# Fitting a helical minibinder to the SUI1 domain of translation machinery-associated protein 22

The site on this target mixes aliphatic and aromatic side chains with acidic residues and backbone groups, spread over helices, a strand and loops. A binder has to cover the nonpolar surface without stranding polar groups away from water or a partner. The target is the SUI1 domain of translation machinery-associated protein 22 from Schizosaccharomyces pombe, and the binder has 76 residues.

Target sequence: VLIKTIERTKRKRVTTVQGLDAFGIETKKAAKMLANKFATGASVTKTADKKDEIVVQGDLNYDIFDFILEKF

Starting binder: SSEGENERTLRALTRMSRRVLRSRLSGSDKRNIVSTAFLSHLGASPSAKHRARLRALGGKFNAKVRAQAEAEAANQ

Co-folded model of the target and the binder:
């Protein structure tokens, strides 16, 4: 599982999450869980390597790490 | 035995995390390395006892990496 904070623009940061399928959870369901937990936008997209990633709006890397530890 | 492997894993994760904290890596890189390592082991473990220990140790080092990054940002 890889969690990265990326600055899309000067004022807007997103946090990407890859690899939650290792916990046996569907990526769409994981995105909904994250969106609900953090009250923000979360969507599933494909990387250039055709891997699924969840893009969560906000600078939430540490918070998502804690959430994943707690849930799984 | 699997208990011995679990103990070696926890010690290796502790050593790695401490090395990462002492390194000159960015706070973002430190966080990514620590989180990837703990979450990979968490997802691979069938033992509830081992997973609980991974959660506790992972949470501890997540807090340390966060605190270090916040202190460094305050000094810029």
């Amino acid at each position: 599982v890889l969690i990265k904070t990326i600055e899309r623009t000067k004022r807007k940061r997103v946090t990407t999450v890859q690899g939650l399928d290792a916990f046996g959870i569907e990526t769409k369901k994981a995105a909904k869980m994250l969106a609900n937990k953090f009250a923000t936008g979360a969507s599933v997209t494909k990387t250039a390597d055709k891997k699924d990633e969840i893009v969560v709006q906000g600078d939430l890397n540490y918070d998502i790490f804690d959430f994943i530890l707690e849930k799984f | 035995s699997s208990e011995g492997e679990n103990e070696r894993t926890l010690r290796a994760l502790t050593r790695m995390s401490r090395r990462v904290l002492r390194s000159r890596l960015s706070g973002s890189d430190k966080r990514n390395i620590v989180s990837t390592a703990f979450l990979s082991h968490l997802g691979a473990s069938p033992s509830a006892k081992h997973r609980a220990r991974l959660r506790a140790l992972g949470g501890k080092f997540n807090a340390k990496v966060r605190a270090q990054a916040e202190a460094e940002a305050a000094n810029q």

All structures and binding outcomes here are computed, and none comes from an experiment. Each step makes one or more swaps in the template, the best design so far. Swaps are always in the binder, and target residues are labelled as such.

## 1. S28E/G59M

S28E/G59M is predicted to improve binding and becomes the template. The starting binder cannot be placed reliably on the target. Now M59, in binder helix 3, lies against target L69 and E70, while E28, in helix 2, only grazes target T5. The new nonpolar contact is a plausible cause, though the swaps are not tested separately.

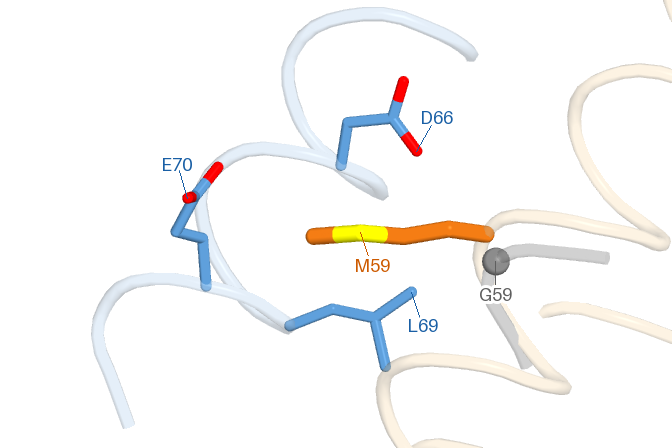
G59M with target D66, L69 and E70; the old residue is gray, the new one orange and the target's residues blue. These views use one predicted model apiece and draw its polar contacts as dashes; the text follows the consensus of the predictions, so the two can differ.

## 2. N32L/L39F/L42W

N32L/L39F/L42W is far less likely to bind, by the model, and is dropped. In the template's helix 2, N32 skims the target strand, L39 nestles among target V1, I3, F65, I68 and L69, and L42 meets target F23 and L69. The variant has no dependable pose. The larger rings may crowd the interface, but no single swap can be blamed.

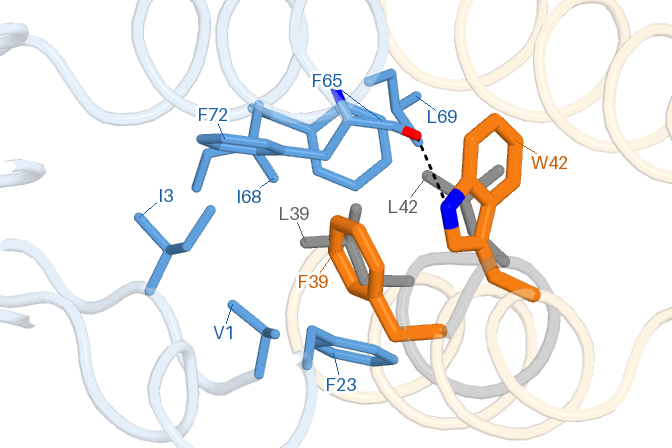
L39F/L42W with target V1, I3, F23, F65, I68, L69 and F72.

## 3. G27F

G27F is predicted to weaken binding greatly, so glycine stays. G27, in helix 2, just reaches target Y62, and with phenylalanine there the binder's placement becomes uncertain. There may be no room for a ring.

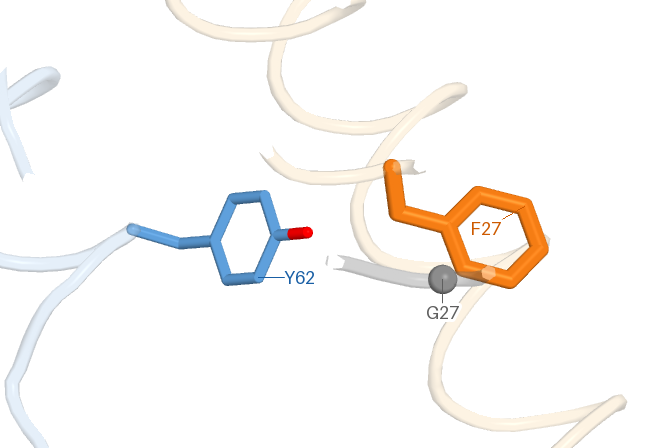
G27F beside target Y62.

## 4. R66L

With R66L, the design is expected to be a weaker binder, and the template stands. R66, in helix 3, rests on target Y62 and forms a salt bridge with target D63. Leucine is shorter and uncharged, which may explain why no clear binding mode remains.

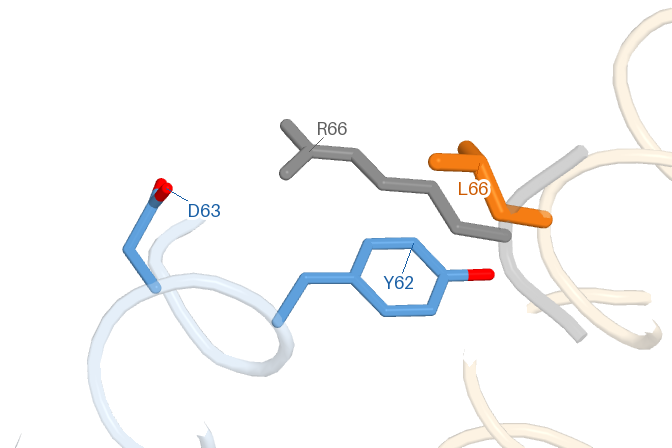
R66L near target Y62 and D63.

## 5. M59N

M59N is predicted to impair binding severely and is discarded. Methionine covers target L69 and E70, whereas asparagine leaves the complex poorly defined. A short polar amide is probably a poor partner for the target leucine.

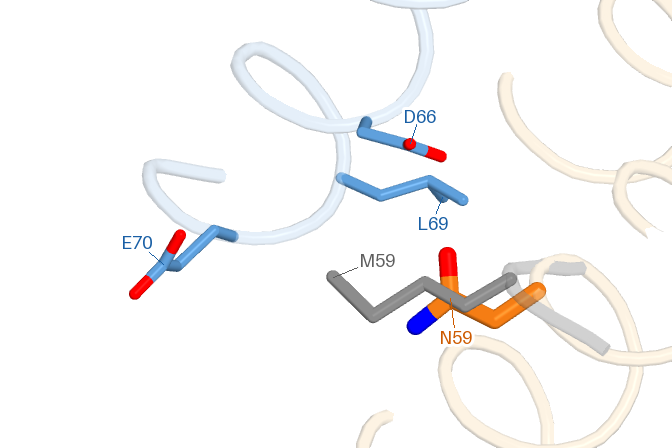
M59N opposite target D66, L69 and E70.

## 6. R31W/L39F/R55I

The model makes R31W/L39F/R55I less likely to bind, so it is not kept. W31 adds packing on target I3 and F65, and F39 reaches target F23. However, the hydrogen bonds from R31 to target T5 and from R55 to the backbone of target L69 and F72 disappear. Binder F38 also leaves target F65, and L42 leaves target F23. The added bulk apparently fails to repay these losses.

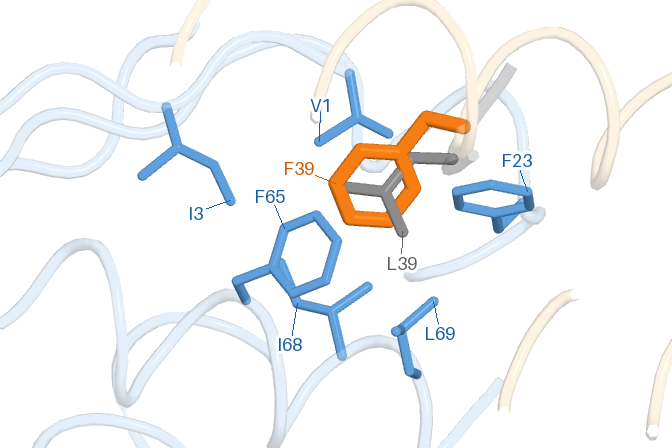
L39F among target V1, I3, F23, F65, I68 and L69.

## 7. V34L/S35L/S40G

V34L/S35L/S40G is predicted to strengthen binding, and all three helix 2 swaps carry forward. Where S35 meets only target F65, L35 spans target V1, I3, F65, I68 and L69. L34 settles on target F65, which valine hardly reaches, and G40 brushes target F23. Binder R31 trades its hydrogen bond to target T5 for one to target Y62. Fuller coverage of the hydrophobic patch probably helps, but the credit belongs to the set.

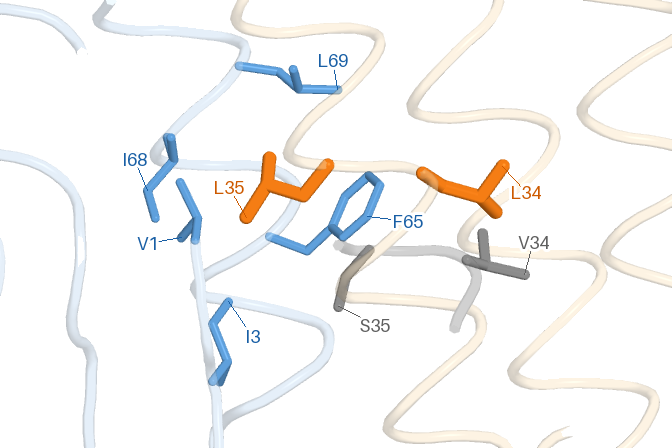
V34L/S35L with target V1, I3, F65, I68 and L69.

## 8. M59Y

M59Y leaves predicted binding about the same, and the template keeps methionine. Both side chains lie against target D66 and L69, though tyrosine misses target E70. Alongside M59N, this suggests that reach and nonpolar surface matter more here than exact shape.

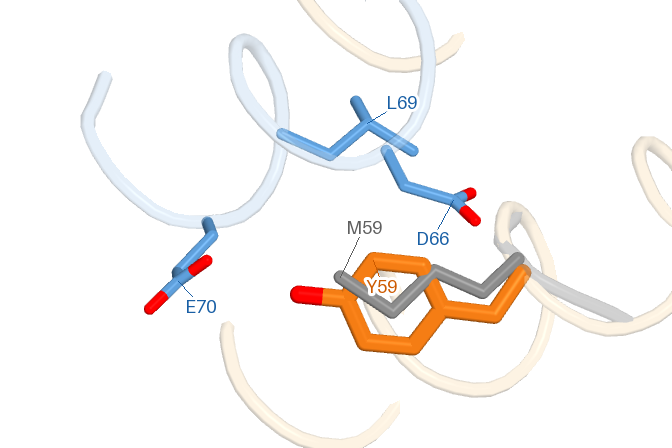
M59Y beside target D66, L69 and E70.

## 9. L35M

L35M is expected to give a weaker binder, so leucine remains. Methionine touches the same target residues, V1, I3, F65, I68 and L69, and the contacts do not explain the decline. Branched leucine may fit more snugly, or lose less freedom on burial.

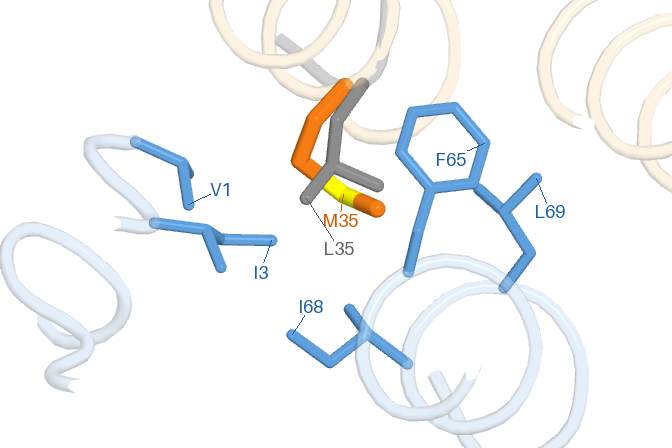
L35M among target V1, I3, F65, I68 and L69.

## 10. G43R

G43R makes the design more likely to bind, by the model, and joins the template. Glycine has no lasting contact, whereas R43 extends from helix 2 to lie against target F23 and F72 and hydrogen-bond to their backbones. Binder F38 also gains target L69. Arginine seems to suit these loops because its aliphatic stem can cover rings while its tip donates to carbonyls.

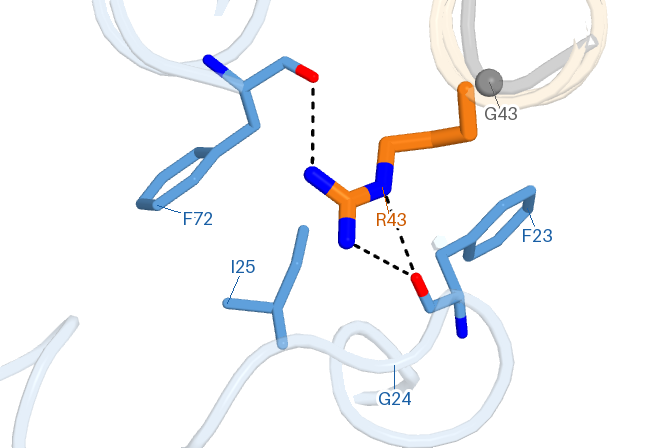
G43R with target F23, G24, I25 and F72.

## 11. R43M/M59K

R43M/M59K is predicted to impair binding and is set aside. M43 still contacts target F23 and F72 but loses the backbone hydrogen bonds. K59 keeps target D66, without a salt bridge, and gives up target L69 and E70. Either loss could account for the result.

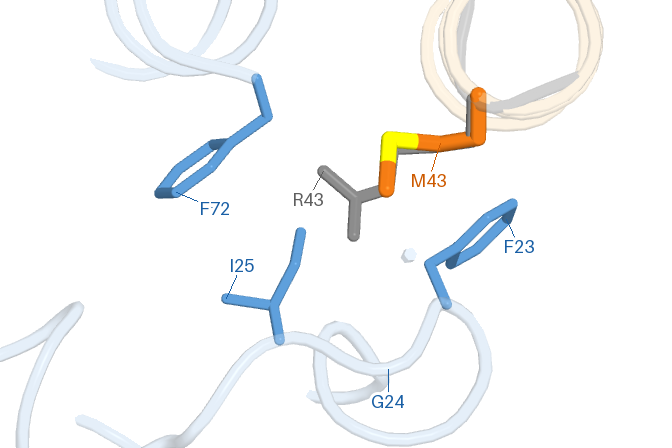
R43M near target F23, G24, I25 and F72.

## 12. L39F/G40A/F61Y

By the model, L39F/G40A/F61Y is about as likely to bind as the template, which stays. F39 adds target V1 and L69 to leucine's contacts, A40 only skims target F23, and binder position 61 still has no steady partner. Elsewhere, R66 gains a salt bridge to target D63, while R43 and M59 lose some packing. Gains and losses may cancel; phenylalanine at 39 is tolerated in this setting.

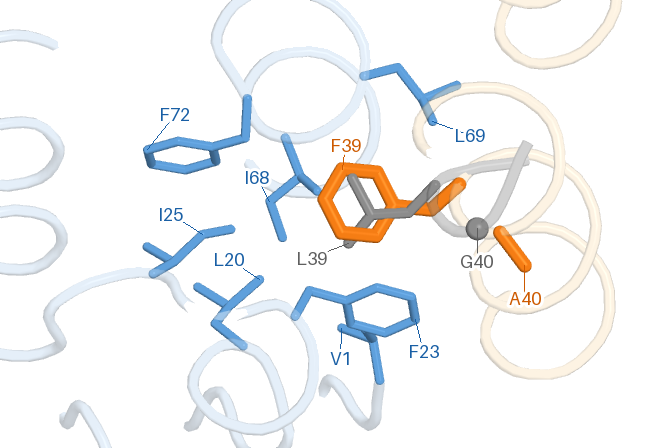
L39F/G40A with target V1, L20, F23, I25, I68, L69 and F72.

## 13. E28Q

E28Q makes little difference to predicted binding and is not adopted. Glutamate and glutamine both rest against target K4, so the negative charge seems to contribute little despite the neighbouring lysine.

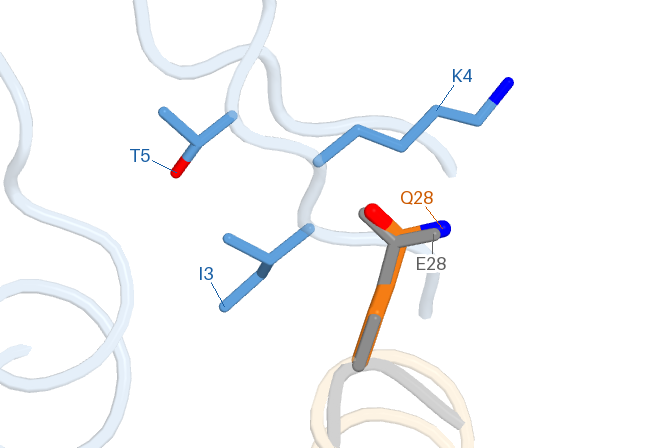
E28Q alongside target I3, K4 and T5.

## 14. L34F

L34F is expected to yield a much weaker binder and is rejected. The ring still meets target F65, but L35 and L42 lose target L69, and L39 loses target F72. Meanwhile E28 and R31 gain hydrogen bonds to target N61. The larger side chain may tilt helix 2, lifting its later turns off the hydrophobic patch.

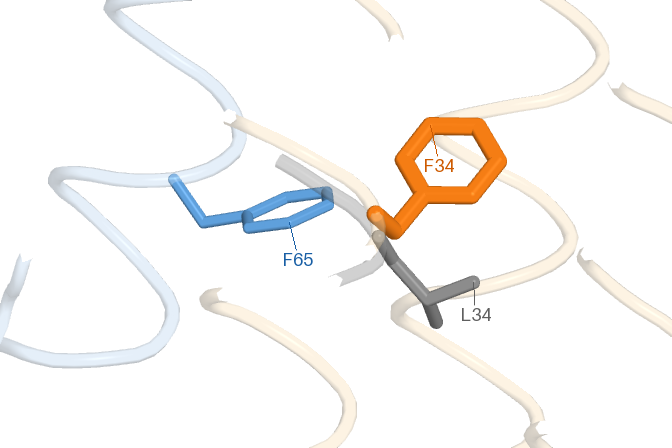
L34F beside target F65.

## 15. T36V/R55M/N62Y

T36V/R55M/N62Y is predicted to weaken binding sharply, leaving the template unchanged. T36 hydrogen-bonds to the backbone of target V1, and R55 to that of target L69. Binder N62 bonds to the backbone of target Y62 and to target D66. The variant cannot be positioned with confidence. Losing these polar anchors is a likely reason, though their separate shares are unknown.

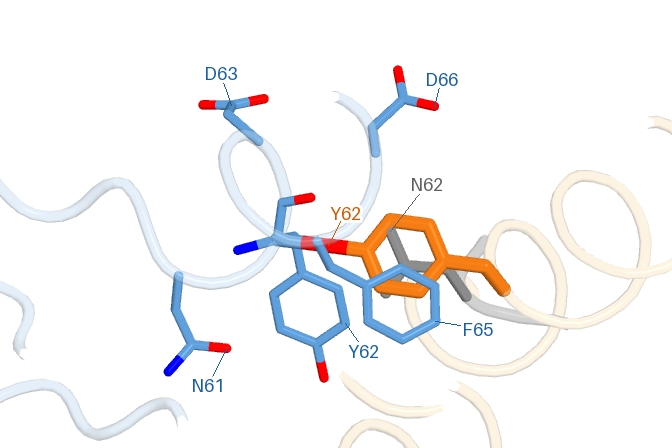
Binder N62Y with target N61, Y62, D63, F65 and D66.

## 16. L42V

L42V is predicted to improve binding and enters the template. Leucine presses on target L69, whereas valine only brushes target L69 and F72, and binder R55 gains packing on target E70. The contacts give no clear explanation; a smaller side chain may let its neighbours settle closer.

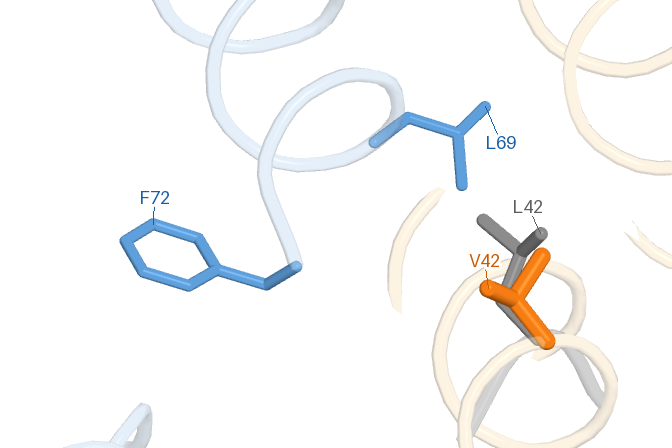
L42V near target L69 and F72.

## 17. E28V

With E28V, expected binding is essentially unchanged, and glutamate is retained. Valine also lies against target K4, while binder R31 and N32 rearrange their hydrogen bonds to the nearby target backbone. As with glutamine, removing the charge appears to cost little.

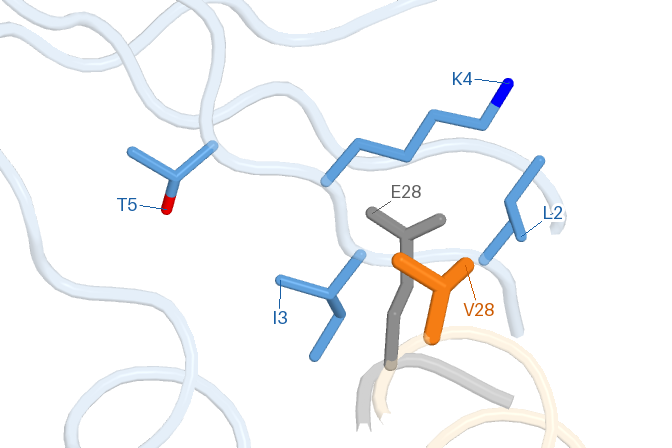
E28V alongside target L2, I3, K4 and T5.

## The best design

The template from step 16 is the best overall and is far more likely to bind than the start, by the model. It carries S28E/V34L/S35L/S40G/L42V/G43R/G59M, and its interface, built from helices 2 and 3, is predicted with confidence.

Final binder: SSEGENERTLRALTRMSRRVLRSRLSGEDKRNILLTAFLGHVRASPSAKHRARLRALGMKFNAKVRAQAEAEAANQ

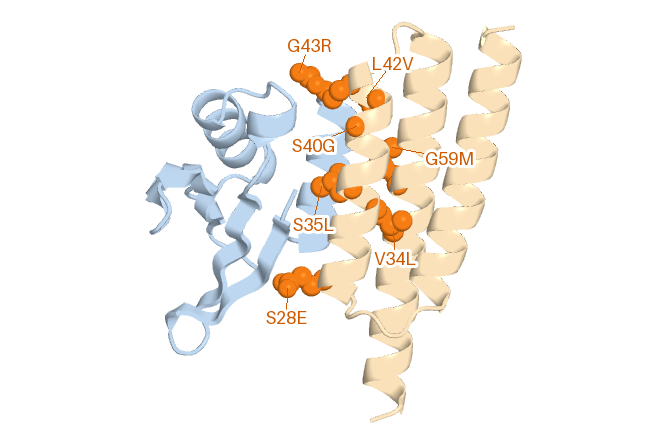
The final complex, with the target pale blue, the binder pale orange and side chains that differ from the start as orange spheres.

## What this target wants from a binder

The predictions favor a closely fitted hydrophobic centre: leucine at binder 34 against target F65, leucine at 35 across target V1, I3, F65, I68 and L69, and leucine, or in some settings phenylalanine, at 39 near target F23 and F72. Binder 59 does best with a large, mostly nonpolar side chain, methionine or tyrosine, that reaches target L69.

Around this centre they favor arginine at binder 43, which both packs and bonds to the target's loop backbone, and arginine at 66, near target Y62 and D63. Binder R31, N32, T36, R55 and N62 supply further hydrogen bonds and look worth keeping, although they are changed only in combinations. Position 28 accepts glutamate, glutamine or valine.

The predictions disfavor phenylalanine at binder 27 or 34, methionine at 35, asparagine at 59 and leucine at 66, and they prefer valine to leucine at 42. Combinations that exchange hydrogen-bonding residues for more hydrophobic ones are also expected to bind more weakly.